Scientist: What is the target, and where on it does the binder sit?

Colleague: It is a YdhG-like domain-containing protein from bacteria, and the sequence shown may be just one domain of it. The binder, a nanobody, sits mainly on target helices. Leu13, Val32, Ala35, Leu36 and Leu38 offer greasy surface, Arg16 and Arg34 bring positive charge, and Asp20, Glu31 and Glu119 bring negative charge. A loop from Lys41 to Leu44 forms one edge.

Scientist: Here are both chains, numbered sequentially from the first residue shown, not by an antibody scheme.
Target: MAFQKASQESGPLAVRHFLDKLEHPLKQEIEVVRALILAAKPELNEHIKWNAPSFCLQQEDRITFNLKSRDSIRLIFHRGAKAKAPLGKGYLIEDASGLLDWAAPDRAIATFTGMADVEAKKAALADVVKAWLAKAGEES
Starting nanobody: QVQLQESGGGLVQPGGSLRLSCAASGTIFPFYFSGWYRQAPGKERELVASILRYFYIIYAESVEGRFTISRDNVKNTLYLQMNSLKPEDTAMYYCRDTLYSSWGQGTQVTVSS

The two are predicted to dock like this:
Amino acid sequence: MAFQKASQESGPLAVRHFLDKLEHPLKQEIEVVRALILAAKPELNEHIKWNAPSFCLQQEDRITFNLKSRDSIRLIFHRGAKAKAPLGKGYLIEDASGLLDWAAPDRAIATFTGMADVEAKKAALADVVKAWLAKAGEES
Amino acid sequence: QVQLQESGGGLVQPGGSLRLSCAASGTIFPFYFSGWYRQAPGKERELVASILRYFYIIYAESVEGRFTISRDNVKNTLYLQMNSLKPEDTAMYYCRDTLYSSWGQGTQVTVSS
Repeated sequence: MAFQKASQESGPLAVRHFLDKLEHPLKQEIEVVRALILAAKPELNEHIKWNAPSFCLQQEDRITFNLKSRDSIRLIFHRGAKAKAPLGKGYLIEDASGLLDWAAPDRAIATFTGMADVEAKKAALADVVKAWLAKAGEES
Repeated sequence: QVQLQESGGGLVQPGGSLRLSCAASGTIFPFYFSGWYRQAPGKERELVASILRYFYIIYAESVEGRFTISRDNVKNTLYLQMNSLKPEDTAMYYCRDTLYSSWGQGTQVTVSS
């Protein structure tokens, strides 16, 4: 049995290993939310950043889990670690469903409390993921 | 290097059926989180169906009730059974698993009279 250096370099494999070891009451919900994000934008890459699964587009992190709470999971929508110019007016995207709690014009949080909540929000999540990724990349 | 090979596409009349297959070569790792995607001309690639391990399946709303995703871990093969096909199902179909990073060539499905 040999642990390969290449397996530690693979983003998706790192996420799988993280999830396999994860002890969280909402682990199944975390995996389903991950699946819904990748379903909404298959071109996303995933890796572990900030001790959680994070999704990036063209090497910029855009969506990251926050798994500190045991009775909910949070999904952080952001524009990455690099400082960006302020948005002009309003928030980065329109969120017709109200899925997001906004911390800044370009930083928002979606919260999920269990499988029923994930199922209820899955269509809104897909819409928000697509809209966020379209707008977050325009600064380049 | 893992390669994914899609097969089973073709020309079929509306209401017909096709079964797509996706075989992985070059690895003994089982499929983990697998899906079928499709891309019609001028449109973005979209999810058709995915299966997380063995317990959670996602279908696009447009195919739910008509398509069935499954996999055979002995053959290391992912399937998409497509019933009641419609002209709007015409697209190039791709398979993917999150452990395998590249897209293959796909298999064309054309639904027309």

Colleague: Keep in mind that the structures come from computation, and so do the verdicts on binding, which are judged from the modelled interface. Nothing here is a laboratory measurement.

Scientist: The starting design is the first reference. Its Tyr56, in CDR2, lies against the target's Val32 and Glu119 and hydrogen-bonds to Glu119. The first step is Y56W. Does it improve binding, or is it a liability?

Colleague: It's a predicted liability, so Tyr56 stays. The model finds no dependable placement for the Trp56 variant, so its contacts can't be read. Trp is bulkier and lacks Tyr's hydroxyl, which may cost it the partnership with Glu119.

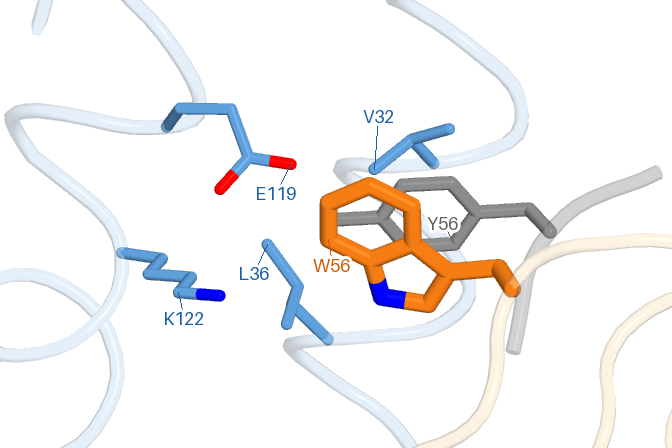
Close-up of Y56W, with the old side chain in gray, the new one in orange and target residues Val32, Leu36, Glu119 and Lys122 in blue. Here and below, any dashes link polar atoms that lie close in one sampled model; the text goes by what most predictions agree on, which may be fewer bonds.

Scientist: The next step puts a small polar residue at the same place: Y56N. Tyr56 still has its contacts with Val32 and Glu119. Is the Y56N variant worth pursuing for binding?

Colleague: No, it is predicted to bind worse, and the reference is unchanged. Again the modelled pose is too uncertain to give contacts. Asn is polar but has no aromatic ring, so it probably can't cover Val32 as Tyr does.

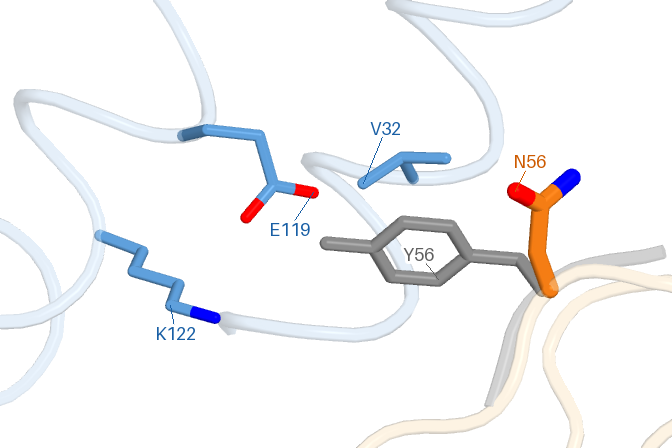
Close-up of Y56N, laid onto the earlier design's pose, with target residues Val32, Glu119 and Lys122.

Scientist: Now CDR3. The binder's Leu99 rests on the target's Leu13 and Arg16, and the mutation is L99D. Does L99D reduce the binder's affinity for the target?

Colleague: No, the predictions have it raising affinity, so Asp99 joins the reference. Asp99 forms salt bridges with Arg16 and Arg34, and its backbone hydrogen-bonds to the backbone of Leu13. Elsewhere, the binder's Tyr32 loses its hydrogen bond to Glu31. The likely gain is charge: an acid suits a spot flanked by two arginines better than a greasy side chain does.

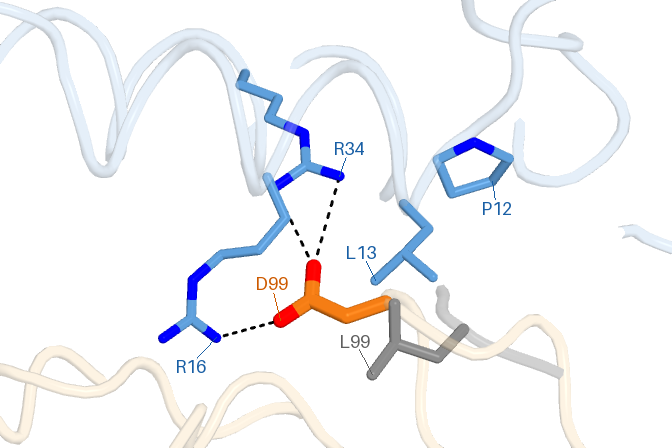
Close-up of L99D, with target residues Pro12, Leu13, Arg16 and Arg34.

Scientist: The next step changes three binder residues together: P30Y + D99Q + Y100V. Pro30 only grazes Arg16, Tyr100 only grazes Leu13, and Asp99 holds the arginine salt bridges and the backbone bond to Leu13. Does the trio improve binding, or is it a liability?

Colleague: It's a liability by prediction, and none of the three is kept. No reliable pose emerges, so the new contacts are unknown. Gln99 has no charge to offer the arginines, which may matter, but the step can't separate that from the other two mutations.

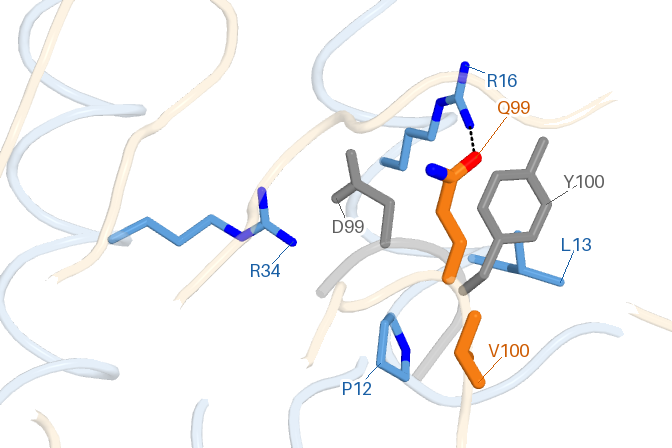
Close-up of D99Q and Y100V, with target residues Pro12, Leu13, Arg16 and Arg34.

Scientist: In CDR1, the binder's Phe33 lies against Arg34, Ala35 and Leu38 of the target. F33G removes that whole side chain. Is the F33G variant worth pursuing for binding?

Colleague: Not for binding; the prediction is essentially unchanged, and Phe33 stays. Gly33 has no lasting contact with the target, and the binder's Leu52 also loses its packing on Glu31. The contacts alone would suggest a loss, so they don't explain the result. Perhaps Phe33 contributes less than its contacts imply.

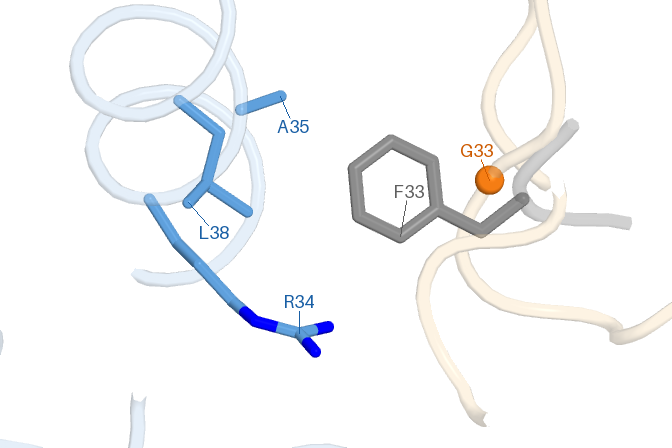
Close-up of F33G, with target residues Arg34, Ala35 and Leu38.

Scientist: Back to Tyr56, still on Val32 and Glu119, this time with a greasy replacement: Y56L. Does Y56L reduce the binder's affinity for the target?

Colleague: Yes, and by a large margin in the predictions. Tyr56 stays. The variant's pose is too unsure to describe. Leu can't hydrogen-bond through its side chain, so Glu119 probably loses its partner.

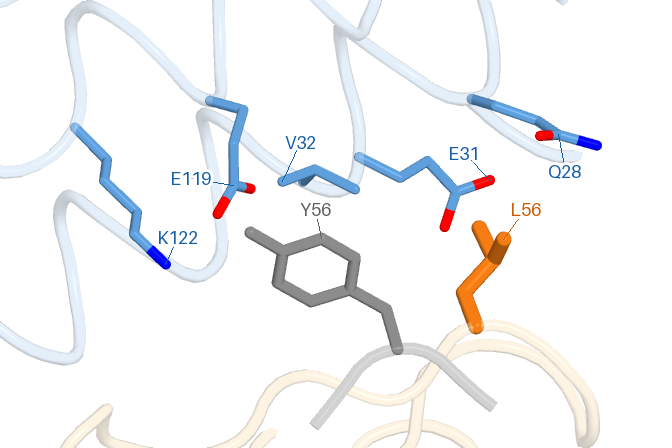
Close-up of Y56L, with target residues Gln28, Glu31, Val32, Glu119 and Lys122.

Scientist: Tyr32, in CDR1, has had no steady contact with the target since Asp99 came in. The mutation is Y32K. Does it improve binding, or is it a liability?

Colleague: It improves predicted binding, and Lys32 is carried forward. Lys32 forms a salt bridge with Asp20 and packs along Arg16. One awkward change is that the binder's Arg53 now lies near Lys27, another positive charge. The new pairing with Asp20 is the plausible source of the gain.

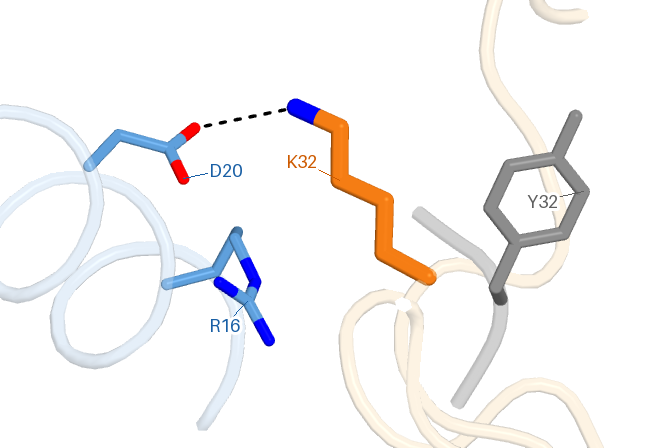
Close-up of Y32K, with target residues Arg16 and Asp20.

Scientist: Next, D99E keeps the negative charge on a longer side chain. Asp99 has its salt bridges to Arg16 and Arg34 and its backbone bond to Leu13. Is the D99E variant worth pursuing for binding?

Colleague: No, it is predicted to bind far worse, so Asp99 stays. No trustworthy pose is available to show what Glu99 touches. Since the charge is the same, the extra length is the likely problem.

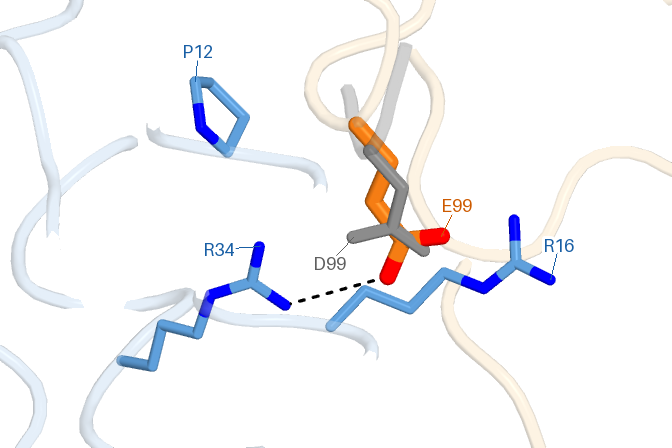
Close-up of D99E, with target residues Pro12, Arg16 and Arg34.

Scientist: Tyr54, in CDR2, packs on the target's Gln28 and Glu31. Y54S swaps it for something much smaller. Does Y54S reduce the binder's affinity for the target?

Colleague: No, it is predicted to raise it, and Ser54 enters the reference. Ser54 only brushes Gln28. Nearby, Arg53 moves out of Lys27's reach but also gives up its salt bridge with Glu31, keeping the one with Asp20. Less crowding of positive charge may help, though the contacts as a whole don't account for the improvement.

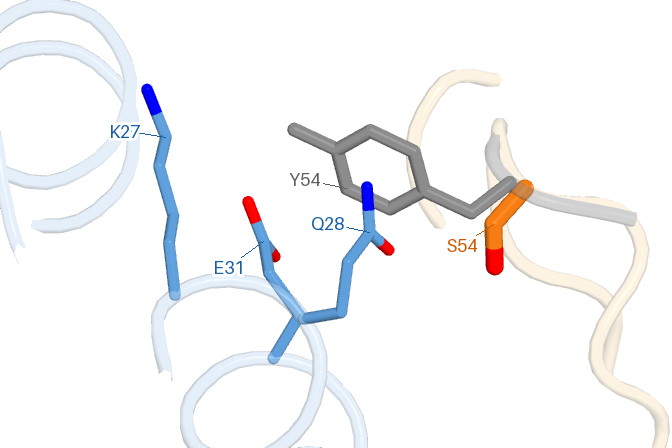
Close-up of Y54S, with target residues Lys27, Gln28 and Glu31.

Scientist: With Ser54 in place, D99E gets another look. Asp99 has the same partners as before: Arg16, Arg34 and Leu13. Does D99E improve binding now, or is it a liability?

Colleague: Still a liability in the predictions, though the drop is less severe than before. Asp99 stays. This time the pose is readable, and Glu99 reproduces all of Asp99's contacts. Arg53 regains Glu31 and Phe55 packs on Gln28, but Lys32 loses its salt bridge with Asp20 and Leu52 its packing on Ala35. The longer acid may disturb its surroundings even while holding the arginines.

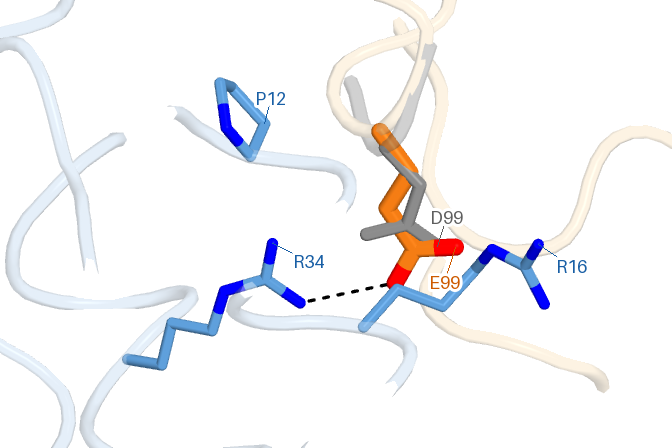
Close-up of D99E in the Ser54 background, with target residues Pro12, Arg16 and Arg34.

Scientist: Arg53, in CDR2, has its salt bridge with Asp20. R53E reverses the charge. Is the R53E variant worth pursuing for binding?

Colleague: No, predicted binding is worse, and Arg53 remains. Glu53 loses the salt bridge and ends up close to Glu31, acid beside acid. Phe55 gains packing on Gln28 and Val32, but Leu52 leaves Ala35 and Lys32 now lies near Arg16's like charge. Repulsion on this acidic patch is the simplest explanation.

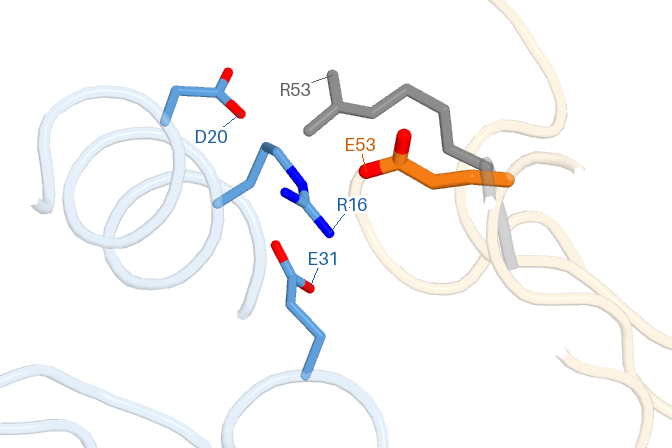
Close-up of R53E, with target residues Arg16, Asp20 and Glu31.

Scientist: Another combined step: F33L + S34A + T98V. Phe33 packs on Arg34, Ala35 and Leu38. Ser34 has no steady contact, and Thr98 lightly touches Pro12, Arg34, Leu38 and Glu46. Does the trio reduce the binder's affinity for the target?

Colleague: No, the predictions say it raises it, and all three mutations are kept. Leu33 packs only on Ala35, Ala34 still touches nothing steadily, and Val98 repeats Thr98's light touches. Around them, Arg53 recovers its salt bridge with Glu31 and Phe55 packs on Gln28 and Val32, while Leu52 lets go of Ala35. Those CDR2 contacts may be behind the gain, but no single mutation can be credited.

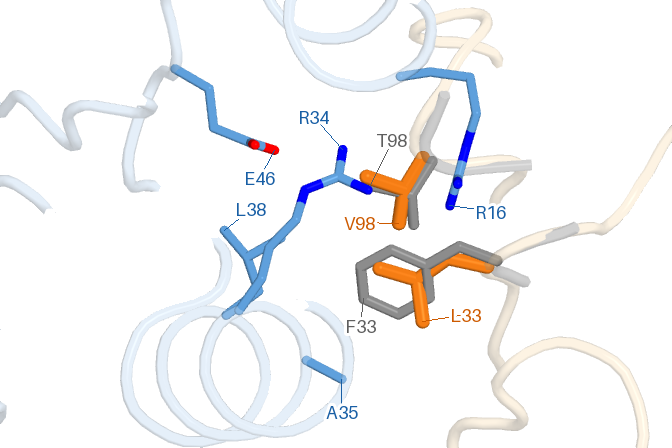
Close-up of F33L and T98V, with target residues Arg16, Arg34, Ala35, Leu38 and Glu46.

Scientist: Phe29, in CDR1, has no steady contact with the target. The mutation is F29T. Does it improve binding, or is it a liability?

Colleague: Neither; it's predicted to be neutral, and Phe29 stays. Thr29 makes no steady contact either, which fits a position that doesn't take part in the interface.

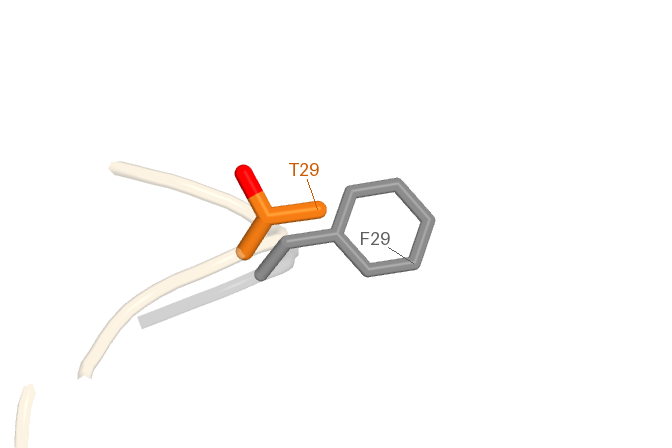
Close-up of F29T, where no target residue is near enough to be drawn.

Scientist: Ser101, in CDR3, just grazes Pro12. Is the S101D variant worth pursuing for binding?

Colleague: Not for binding; the prediction is about level, so Ser101 stays. Asp101 does pack on Pro12, but it finds no charged partner there, which may be why the added contact brings little.

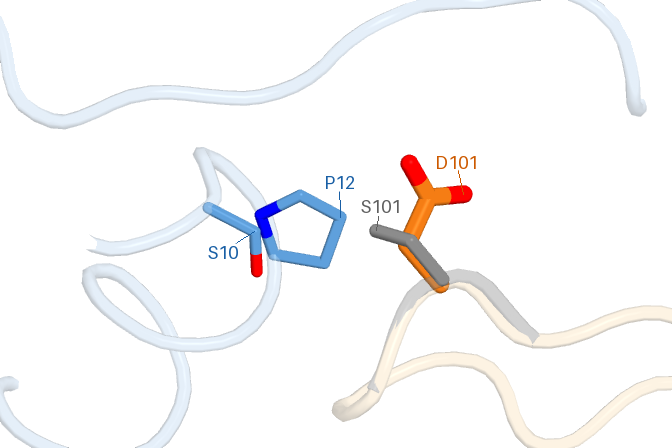
Close-up of S101D, with target residues Ser10 and Pro12.

Scientist: Y56L returns in the improved reference, where Tyr56 still packs on Val32 and Glu119 and hydrogen-bonds to Glu119. Does Y56L reduce the binder's affinity for the target here?

Colleague: Yes, and again the predicted loss is large. Tyr56 stays. The pose is now clear enough to read: Leu56 keeps Val32 but loses Glu119 entirely. Ile58 also drops Ala35, and Lys32 comes near Arg16's like charge. Grease alone doesn't seem to replace a ring with a hydroxyl.

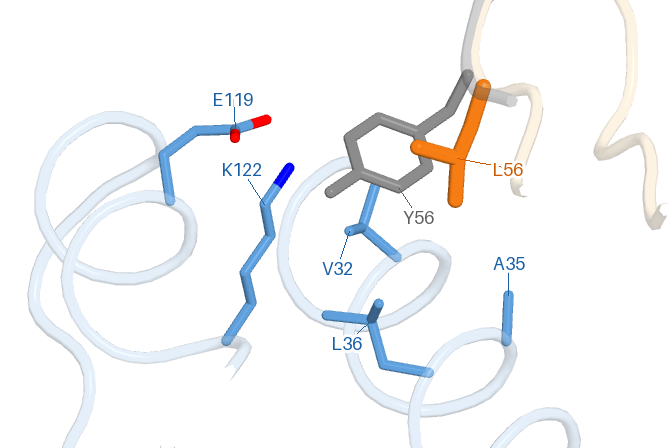
Close-up of Y56L in the later reference, with target residues Val32, Ala35, Leu36, Glu119 and Lys122.

Scientist: Arg96, in CDR3, uses its side chain to hydrogen-bond to the backbone of Pro42. The mutation is R96K. Does it improve binding, or is it a liability?

Colleague: Neither; predicted binding stays about the same, and Arg96 is kept. Lys96 only skims Pro42, so the lost hydrogen bond was probably worth little.

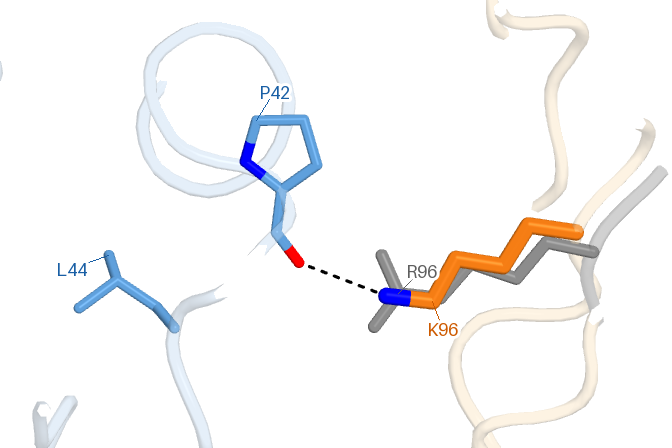
Close-up of R96K, with target residues Pro42 and Leu44.

Scientist: So which design stands as the overall best?

Colleague: The reference with L99D, Y32K, Y54S, F33L, S34A and T98V. It is predicted to bind far better than the starting design, with a confidently modelled interface.
Final nanobody: QVQLQESGGGLVQPGGSLRLSCAASGTIFPFKLAGWYRQAPGKERELVASILRSFYIIYAESVEGRFTISRDNVKNTLYLQMNSLKPEDTAMYYCRDVDYSSWGQGTQVTVSS

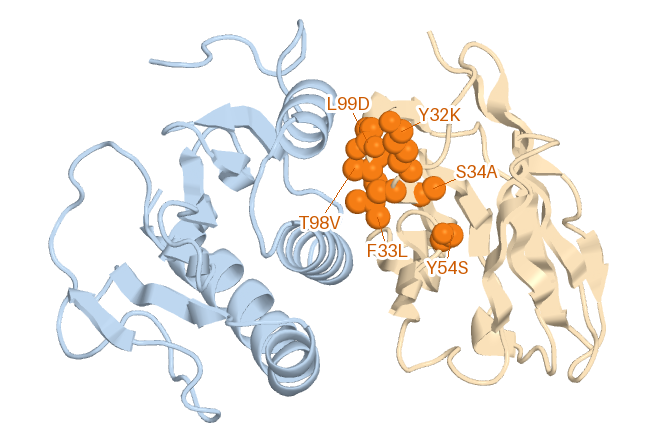
The whole final complex, with the target in pale blue, the binder in pale orange and the side chains that differ from the start as orange spheres.

Scientist: What does this target want from a binder?

Colleague: The predictions favor matching its charges and keeping one well-placed aromatic. At position 99, use Asp to face Arg16 and Arg34. Leu is weaker there, and Glu fares worse both times despite its charge. Gln looks doubtful, but it was only tried alongside other mutations.

On the acidic side, Lys32 pairs with Asp20, and Arg53 with Asp20 and Glu31. Avoid an acid at 53.

At 56, keep Tyr, which serves both Val32 and Glu119. Trp, Asn and Leu all lose predicted binding.

Scientist: And the rest?

Colleague: At 54, small Ser is favored over Tyr, for reasons the contacts leave open. Position 33 doesn't need a large aromatic: Gly is neutral, and Leu belongs to a favorable trio whose credit can't be divided. Positions 29, 96 and 101 tolerate the changes tried. Leu52, Phe55 and Ile58 supply greasy contact along the helix from Gln28 to Leu36, so keeping them seems sensible, though no step tests them directly.